The target is a GNAT family N-acetyltransferase from Hyphomicrobiales.

Target sequence: MTPTSRPAAFAAETHDLGDLVLGPLGDDVDAIAAVLATLDPWARAGLPVEAMRRRLTRPMAATYRFALRLDGRPVGCVSLRHPFMRGPYVETIAVFPEAQRRGVARRVVEWMGREVAGEASNLWLCVTEWNTPARAAYRALGFVEIGPAPDLAVLGQTEIFMRKPLGPPIVG

Starting minibinder sequence: MKTYEELKKEDKEEFYDIAESFFEEVKEYAEENKLGEKERKKLFAEKFKALMRFGNLLSKNPEVFTLSKEEILEVLEEALKEF

Predicted complex (target, then binder):
């Protein structure tokens, strides 16, 4: 089967990944926002729940958002931009503490790759410069560090941009 | 199969859209905080510089990004005109 005329990647519907299910935020927006406000980096920045709710619901071009659910219960969220330099960019993957170390982030990344299979060359994300554990985790998932981008996302803060190749180089 | 010219056109369009998104964030911040003209211009200049550095970082990876420094500058100047 060749991928022609099929729906655009990241359709706002349910995506079944076994026990992990991605879907529209729905009625879980307030619950998810409340937990996000307790997690870094947002808690460290002092962002109130209302700011988290706005981030989850504000219309943005090329932006797709999903709740992450286990047994129907929200355990996190993902926000991504597509396209971003020939593939999707992960704006946020947040996994609630009780669901961590269960491969949730890995499965989300793999799902993103499947959603754009045959169409995109890259998955992108960034990690705050000092967050050594996250940088190591994403390298284990096949991401390569491209380099530092100071002041781009947050003035005075440096993000390390990372790329996961999805196929051969586009420049021949 | 896409030609080099087609790839370059796509990169210009995608980088333009990225730049526009960042400039829109600056515009919204400036409006919400009722910033004066001088402070607003300063924030846009800072974002422009950060985007130039980001474009230059991407250009070190010619396998995935086809724009030259001159083309990056051109795209950013064009995107900024809308703000």
């Amino acid at each position: 089967m060749t991928p022609t005329s099929r729906p655009a990647a990241f359709a706002a519907e349910t995506h079944d990944l076994g026990d992990l299910v991605l879907g529209p935020l729905g009625d879980d927006v307030d619950a998810i926002a409340a937990v996000l406000a307790t997690l870094d980096p947002w808690a460290r920045a002092g962002l109130p729940v209302e700011a988290m709710r706005r981030r989850l619901t504000r219309p943005m071009a090329a932006t797709y958002r999903f709740a992450l659910r286990l047994d129907g219960r929200p355990v996190g969220c993902v926000s991504l931009r597509h396209p971003f330099m020939r593939g999707p960019y992960v704006e946020t993957i947040a996994v609630f503490p009780e669901a961590q170390r269960r491969g949730v982030a890995r499965r989300v990344v793999e799902w993103m790759g499947r959603e754009v299979a045959g169409e995109a060359s890259n998955l992108w994300l960034c990690v705050t410069e000092w967050n050594t554990p996250a940088r190591a985790a994403y390298r284990a998932l096949g991401f390569v560090e491209i380099g530092p981008a100071p002041d781009l996302a947050v003035l005075g803060q440096t993000e390390i941009f990372m790329r996961k190749p999805l196929g051969p180089p586009i420049v021949g | 199969m896409k030609t080099y010219e087609e790839l370059k056109k796509e990169d210009k369009e995608e980088f333009y859209d990225i730049a526009e998104s960042f400039f829109e964030e600056v515009k919204e911040y400036a409006e919400e905080n009722k910033l004066g003209e001088k402070e607003r211009k300063k924030l846009f200049a800072e974002k422009f510089k950060a985007l130039m550095r980001f474009g230059n970082l991407l250009s070190k990876n010619p396998e995935v990004f086809t724009l030259s420094k001159e083309e990056i500058l051109e795209v950013l100047e064009e995107a900024l005109k809308e703000f």

Every structure and binding effect described here is computed rather than measured.

## Step 1

Q: How do F22Y, K47R, P62W and E63D affect the modelled bound state?

A: It is about as stable as before. Binder Tyr22 adds a hydrogen bond to target Leu152's backbone, Arg47 bonds to more of that loop, and Trp62 gains packing around target Trp124. Binder Glu14 and Leu51 lose contacts, perhaps offsetting these gains. The starting design remains the parent sequence, the best so far, on which the next step builds.

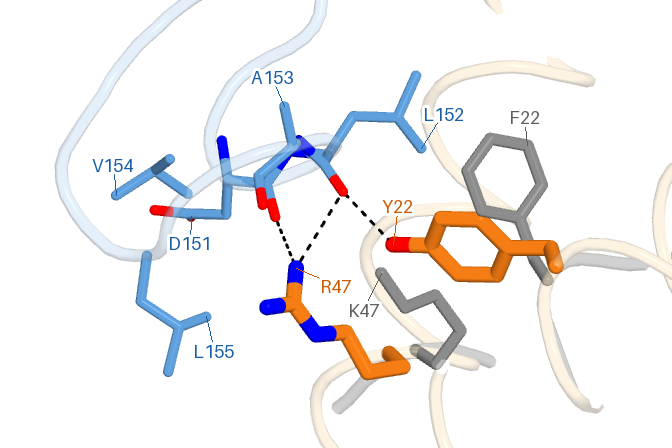
K47R and F22Y beside target Asp151 to Leu155, with old side chains gray, new ones orange and target residues blue. Dashes in these pictures mark polar contacts in a single prediction; a bond that most other predictions lack is treated as absent in the text.

## Step 2

Q: Is the L7F, D11S, F22R, A50E variant predicted to bind more tightly or more loosely than the parent sequence?

A: Far more loosely, and it is discarded. No reliable bound arrangement emerges, so only the old contacts offer clues. Binder Phe22 and Ala50 lie against target Leu152, where charges may be unwelcome, and replacing binder Asp11 removes the charge paired with target Arg86.

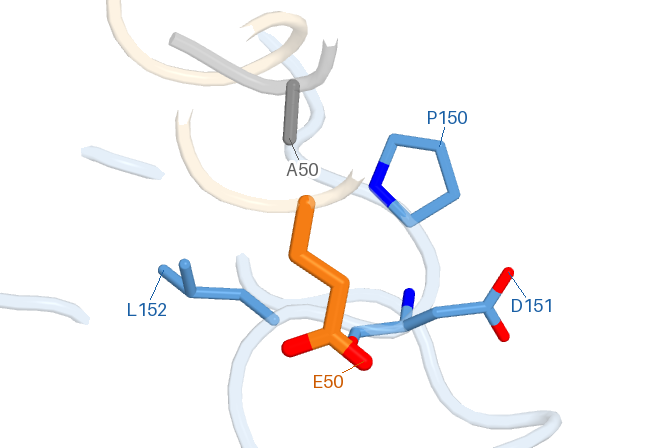
A50E beside target Pro150, Asp151 and Leu152.

## Step 3

Q: Up, down or flat: where does predicted binding go with E14D, E28A, F54I and E63Q?

A: Down, so the parent sequence stays. The binder's shorter Asp14 loses hydrogen bonds to the backbone of target Met85 and Arg86, Ala28 cannot pair with target Arg58, and Ile54 misses target Phe84. These losses seem to outweigh a new backbone bond between binder Gln63 and target Ile170.

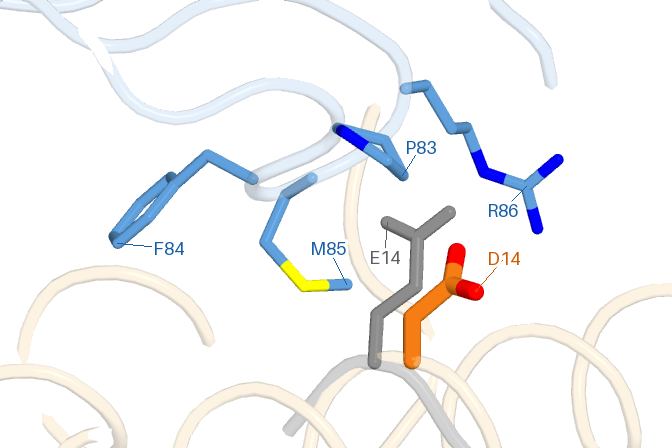
E14D beside target Pro83 to Arg86.

## Step 4

Q: Do E10Q, D11A, A50K and E63R hurt predicted binding?

A: Yes, badly, and none is kept. Binder Ala11 gives up the salt bridge to target Arg86. Binder Lys50 still rests on target Asp151 and Leu152, but neighbouring Arg53 loses its bridge to that aspartate, possibly crowded out by the longer side chain.

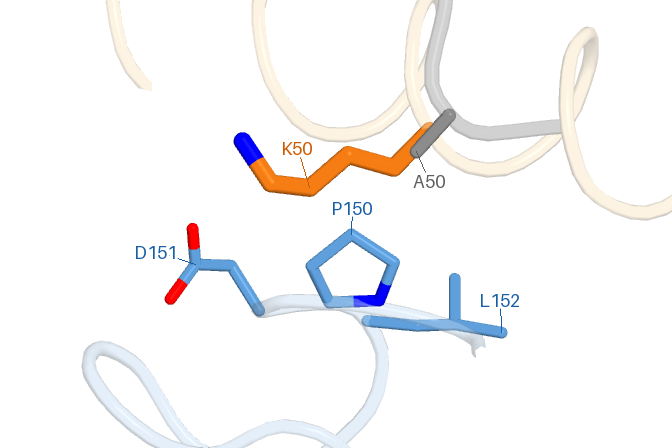
A50K beside target Pro150, Asp151 and Leu152.

## Step 5

Q: How would you characterise the predicted impact of S21G, E28K, F54A and E63D on the bound state?

A: It is strongly destabilised, and the variant is dropped. Binder Gly21 has no hydroxyl to bond with target Arg81, and Lys28 faces target Arg58 with a like charge in place of a salt bridge. Binder Ala54 keeps target Phe161 but loses Phe84 and Leu152, probably leaving a hydrophobic patch underfilled.

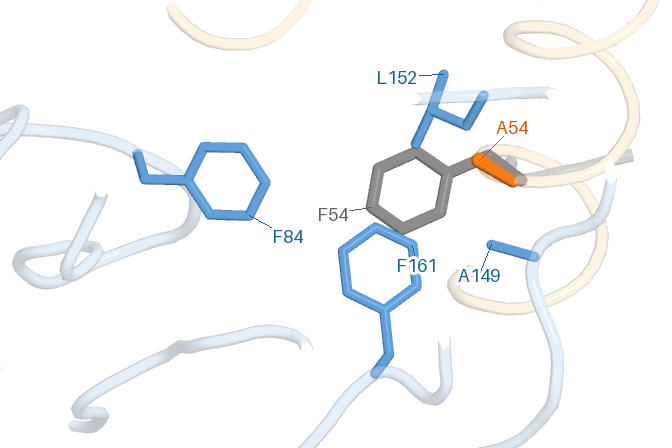
F54A among target Phe84, Ala149, Leu152 and Phe161.

## Step 6

Q: Do L7K, L51F, L58T and P62R make a tighter or a looser predicted binder?

A: Neither; computed affinity roughly matches the parent sequence, which stays. Binder Lys7 adds a backbone hydrogen bond to target Arg86, Phe51 keeps the contact with target Leu152, and Thr58 trades target Trp124 for Met85 and Phe161. Binder Asp11 and Glu14 lose contact with target Met85, so gains and losses may cancel.

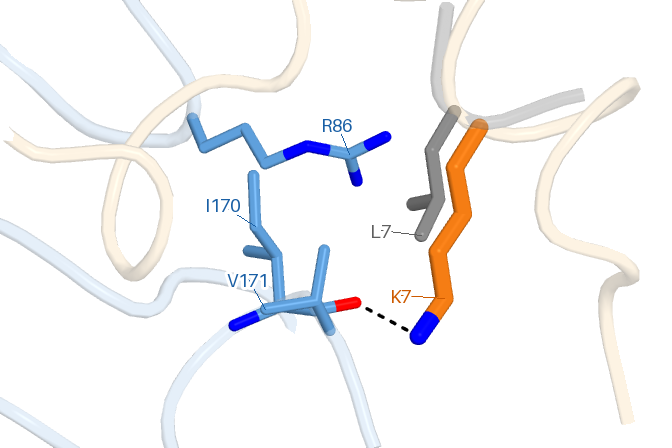
L7K beside target Arg86, Ile170 and Val171.

## Step 7

Q: Is predicted binding up, down or flat after D11E, E46W, L57K and L58M?

A: Sharply down, and all are discarded. Binder Glu11 preserves the bridge to target Arg86, while Trp46 and Met58 add packing. However, binder Lys57 places a charge against target Ile146 and Gly147, where leucine offers a nonpolar surface, and binder Glu14 loses its hold on target Met85. Either could contribute.

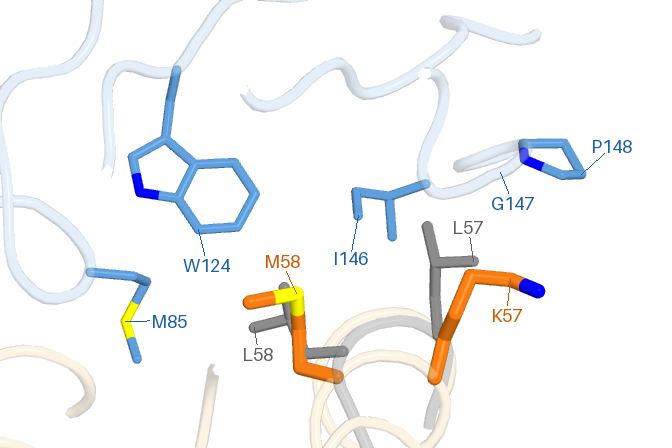
L57K and L58M near target Met85, Trp124, Ile146 and Gly147.

## Step 8

Q: Are D11L, F15Y, E28S and F54N expected to hurt binding?

A: Yes, severely, so the parent sequence stands. The variant cannot be placed on the target with confidence. Plausible causes are removing the acids that pair with target Arg86 and Arg58, and replacing binder Phe54, which has hydrophobic partners, with polar asparagine.

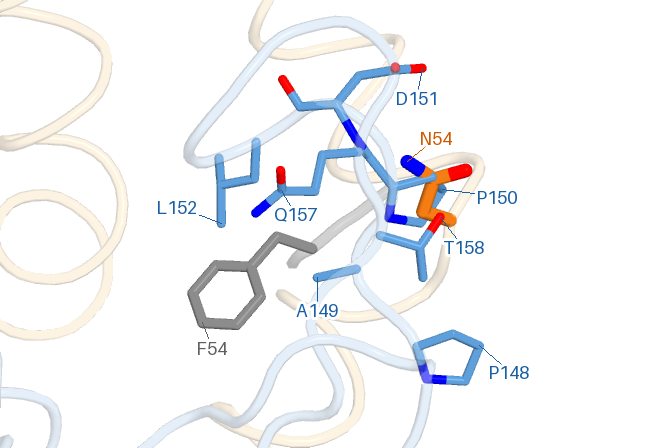
F54N, laid onto the earlier design's pose, near target Pro148 to Leu152.

## Step 9

Q: What do L7Q, I18Y, K47Y and L58W do to the modelled bound state?

A: They destabilise it and are not kept. Binder Tyr18 reaches target Arg81 and Tyr89, while Trp58 leaves target Trp124 for Phe84, Met85 and Phe161. Binder Tyr47 loses lysine's hydrogen bond to target Leu152, and binder Ala50 and Leu51 also leave that leucine. A weaker grip on its loop may be responsible.

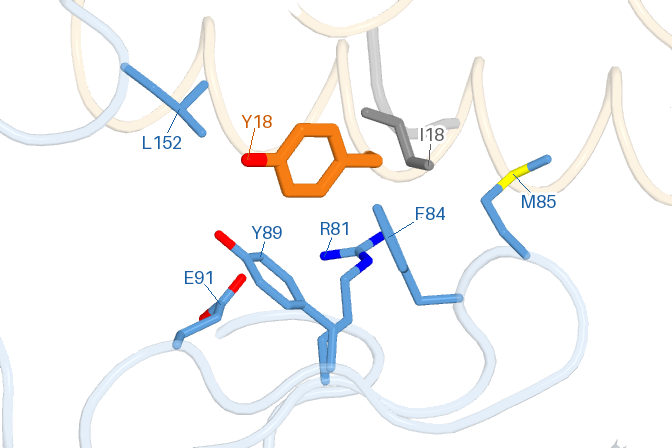
I18Y among target Arg81, Phe84, Met85 and Tyr89.

## Step 10

Q: Relative to the parent sequence, is the A50L, F54L, E63Y, V64Y variant modelled as tighter or looser?

A: Much looser, and it is set aside. Binder Tyr63 and Tyr64 add packing on target Pro169 and Trp124, respectively, but Leu54 loses target Phe84 and Leu152. With position 50 enlarged, binder Lys47 and Arg53 also lose their polar links to target Leu152 and Asp151. The new packing apparently cannot compensate.

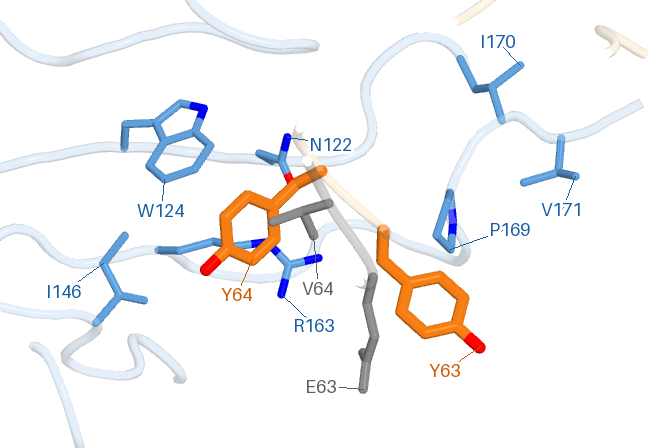
V64Y and E63Y near target Trp124, Arg163 and Pro169.

## Step 11

Q: Up, down or flat: how do D17Y, A50M, N61K and V64A move computed binding?

A: Far down, so none carries forward. Binder Lys61 and Ala64 gain contacts, but Tyr17 loses the backbone bond to target Arg81. With binder Met50, the links from Lys47 and Arg53 to target Leu152 and Asp151 vanish again. Binder Phe54 is unchanged this time, which suggests that bulk at position 50 disturbs this loop.

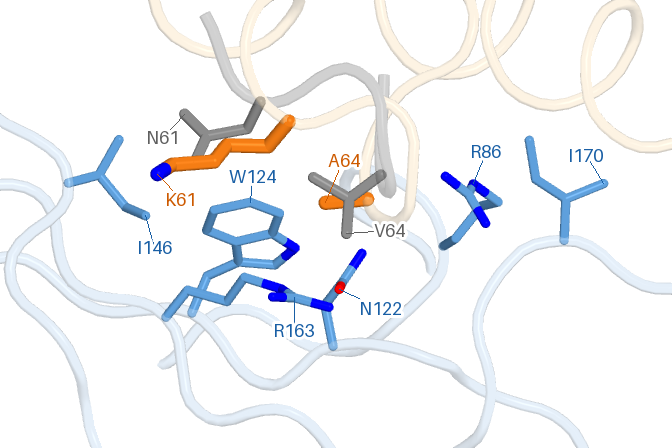
V64A and N61K near target Arg86, Asn122, Trp124, Ile146 and Arg163.

## Step 12

Q: Does predicted binding suffer with E32Q, E46F, N61W and E63S?

A: Yes, greatly, and the parent sequence is retained. Binder Phe46 gains packing on target Asp151, Val154 and Leu155, and Trp61 on target Ile146. Neutral Gln32 forfeits the binder's bridge to target Arg54, and binder Asp17 loses its bond to target Arg81. These changes do not clearly explain so large a drop.

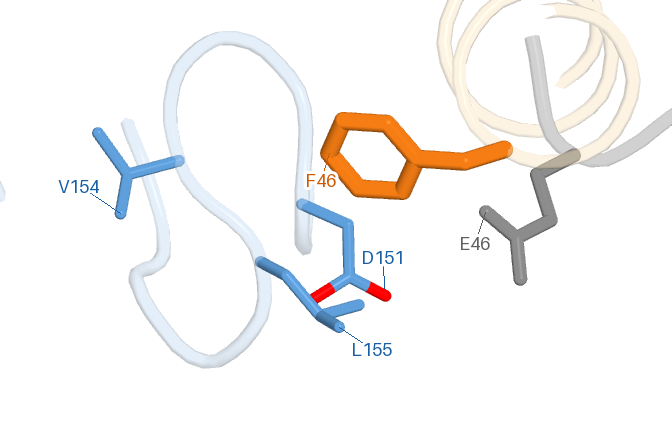
E46F beside target Asp151, Val154 and Leu155.

## Step 13

Q: How does the modelled bound state respond to L7F, K8E, D17S and R53Y?

A: Its stability is essentially unaltered, and the parent sequence stays. Binder Phe7 adds contacts with target Arg86 and Ile170, and Ser17 hydrogen-bonds to target Arg81. Binder Tyr53 exchanges the bridge to target Asp151 for packing on Pro150. That bridge therefore seems replaceable, and its loss alone may not explain the results at binder position 50.

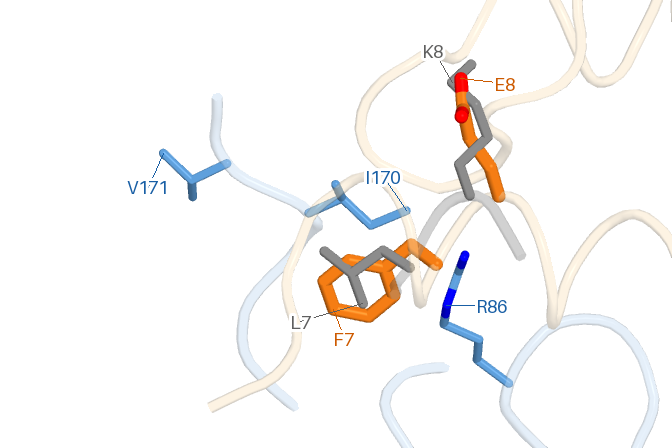
L7F and K8E near target Arg86, Ile170 and Val171.

## Step 14

Q: Is the L7D, I18F, F22Y, V64E variant expected to be a tighter or a looser binder?

A: Tighter, and it becomes the parent sequence. Binder Asp7 and Glu64 form salt bridges with target Arg86 and Arg163, respectively, where the old nonpolar side chains offer only packing. Glu64 also hydrogen-bonds to target Asn122. Binder Phe18 leaves target Met85 to sit among Arg81, Phe84 and Tyr89, and binder Tyr22 bonds to the backbone of target Leu152 while keeping its packing.

Tyr22 also appears in step 1 without a net gain, so the charge pairing or Phe18 may matter more, though no substitution is tested alone.

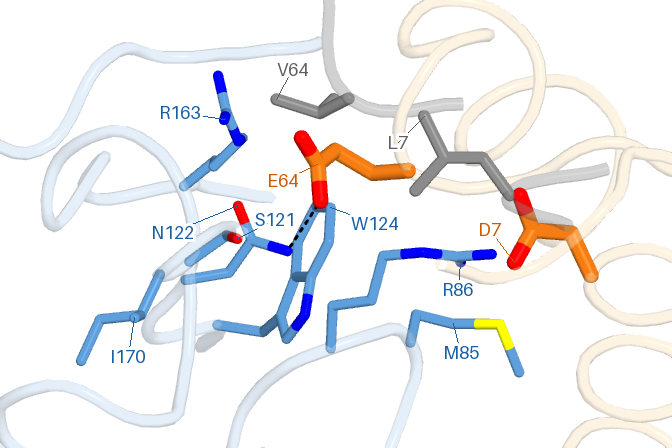
V64E and L7D near target Arg86, Asn122, Trp124 and Arg163.

## Step 15

Q: Up, down or flat: what happens to predicted binding with F18L, L57W, L58V and N61E?

A: Steeply down, and all are dropped. Binder Leu18 keeps the same partners, but Trp57 loses target Ala149 and Phe161 while gaining Pro148. The binder's smaller Val58 loses target Phe84 and Trp124, and its charged Glu61 also leaves that tryptophan. Poorer coverage of the target's aromatic surface is a likely cause.

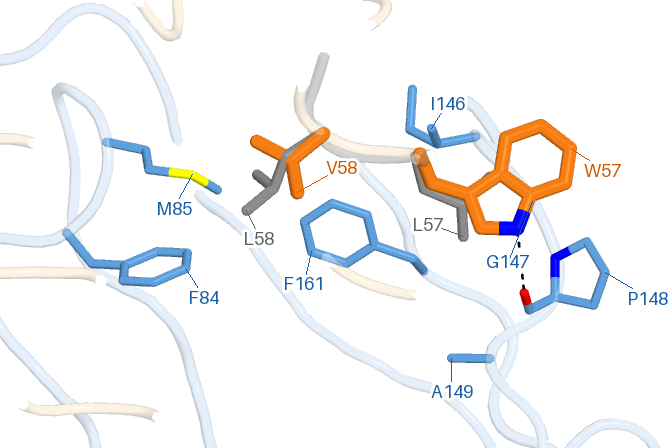
L57W and L58V near target Phe84, Met85, Pro148 and Phe161.

## Step 16

Q: Do E24M, E25D, Y29L and N61L hurt computed binding?

A: No, they help, and all join the parent sequence. Binder Leu61 covers target Ile146 as well as Trp124, a nonpolar setting that should suit leucine better than asparagine. Binder Asp25 keeps the bridges to target Arg55 and Arg58 but no longer sits close to target Glu91, probably easing repulsion. Binder Met24 lies against target Arg58 instead of Met60, and binder Leu29 gains target Ala45. The credit belongs to the group.

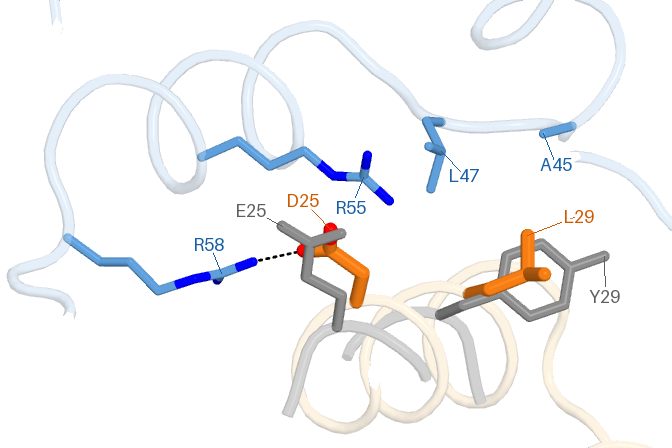
E25D and Y29L near target Ala45, Leu47, Arg55 and Arg58.

## Step 17

Q: What is the predicted impact of S21D, K47A, L57M and E63S on the bound state?

A: It is destabilised, so the parent sequence stands. Binder Asp21 gains a salt bridge to target Arg81, and Met57 swaps target Ala149 for Ile146. However, binder Ala47 loses all of lysine's bonds to the target backbone from Asp151 to Ala153, and binder Ser63 loses its hold on target Arg86 and Pro169. These losses probably dominate.

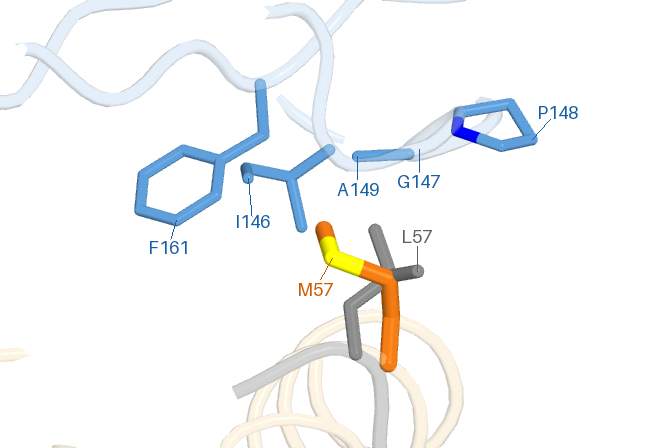
L57M beside target Ile146 to Ala149 and Phe161.

## What this target wants

The best design carries L7D, I18F, F22Y and V64E from step 14, plus E24M, E25D, Y29L and N61L from step 16. It is predicted to bind far better than the start, with a confidently modelled interface.

Final sequence: MKTYEEDKKEDKEEFYDFAESYFMDVKELAEENKLGEKERKKLFAEKFKALMRFGNLLSKLPEEFTLSKEEILEVLEEALKEF

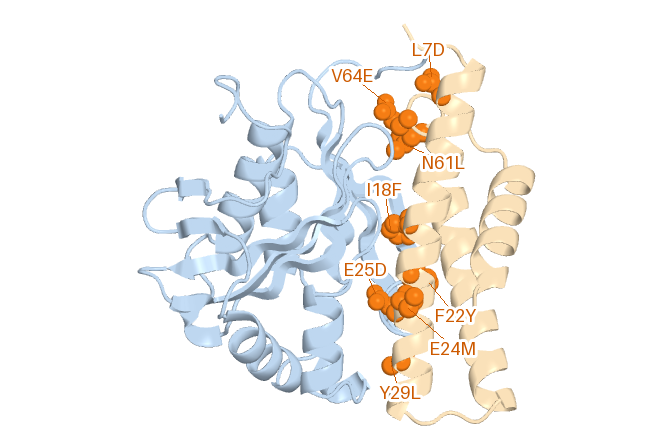
The final complex, with the target pale blue, the binder pale orange and side chains that differ from the start as orange spheres.

Because substitutions come in groups, preferences at single positions are inferred. The predictions favor a hydrophobic centre, with binder Phe18 against target Phe84 and Tyr89, and binder Phe54 against target Phe84, Leu152 and Phe161. Leucines at binder positions 57, 58 and 61 extend this cover across target Phe161, Trp124 and Ile146.

Around that centre, they favor acids facing the target's arginines. Binder Asp7 and Asp11 pair with target Arg86, binder Glu64 with target Arg163, and binder Asp25, Glu28 and Glu32 with the target's cluster of Arg54, Arg55 and Arg58. The target loop around Leu152 appears best served by hydrogen-bond donors, binder Tyr22 and Lys47, with a small alanine at binder position 50.

The predictions argue against shrinking binder Phe54, enlarging Ala50, or replacing Asp11 or Leu57, since every variant that does so fares worse. They also discourage removing the acids at binder positions 28 and 32. Extra bulk is no dependable remedy: large aromatics at binder positions 46, 61 and 62 add contacts, yet none of those variants improves predicted binding.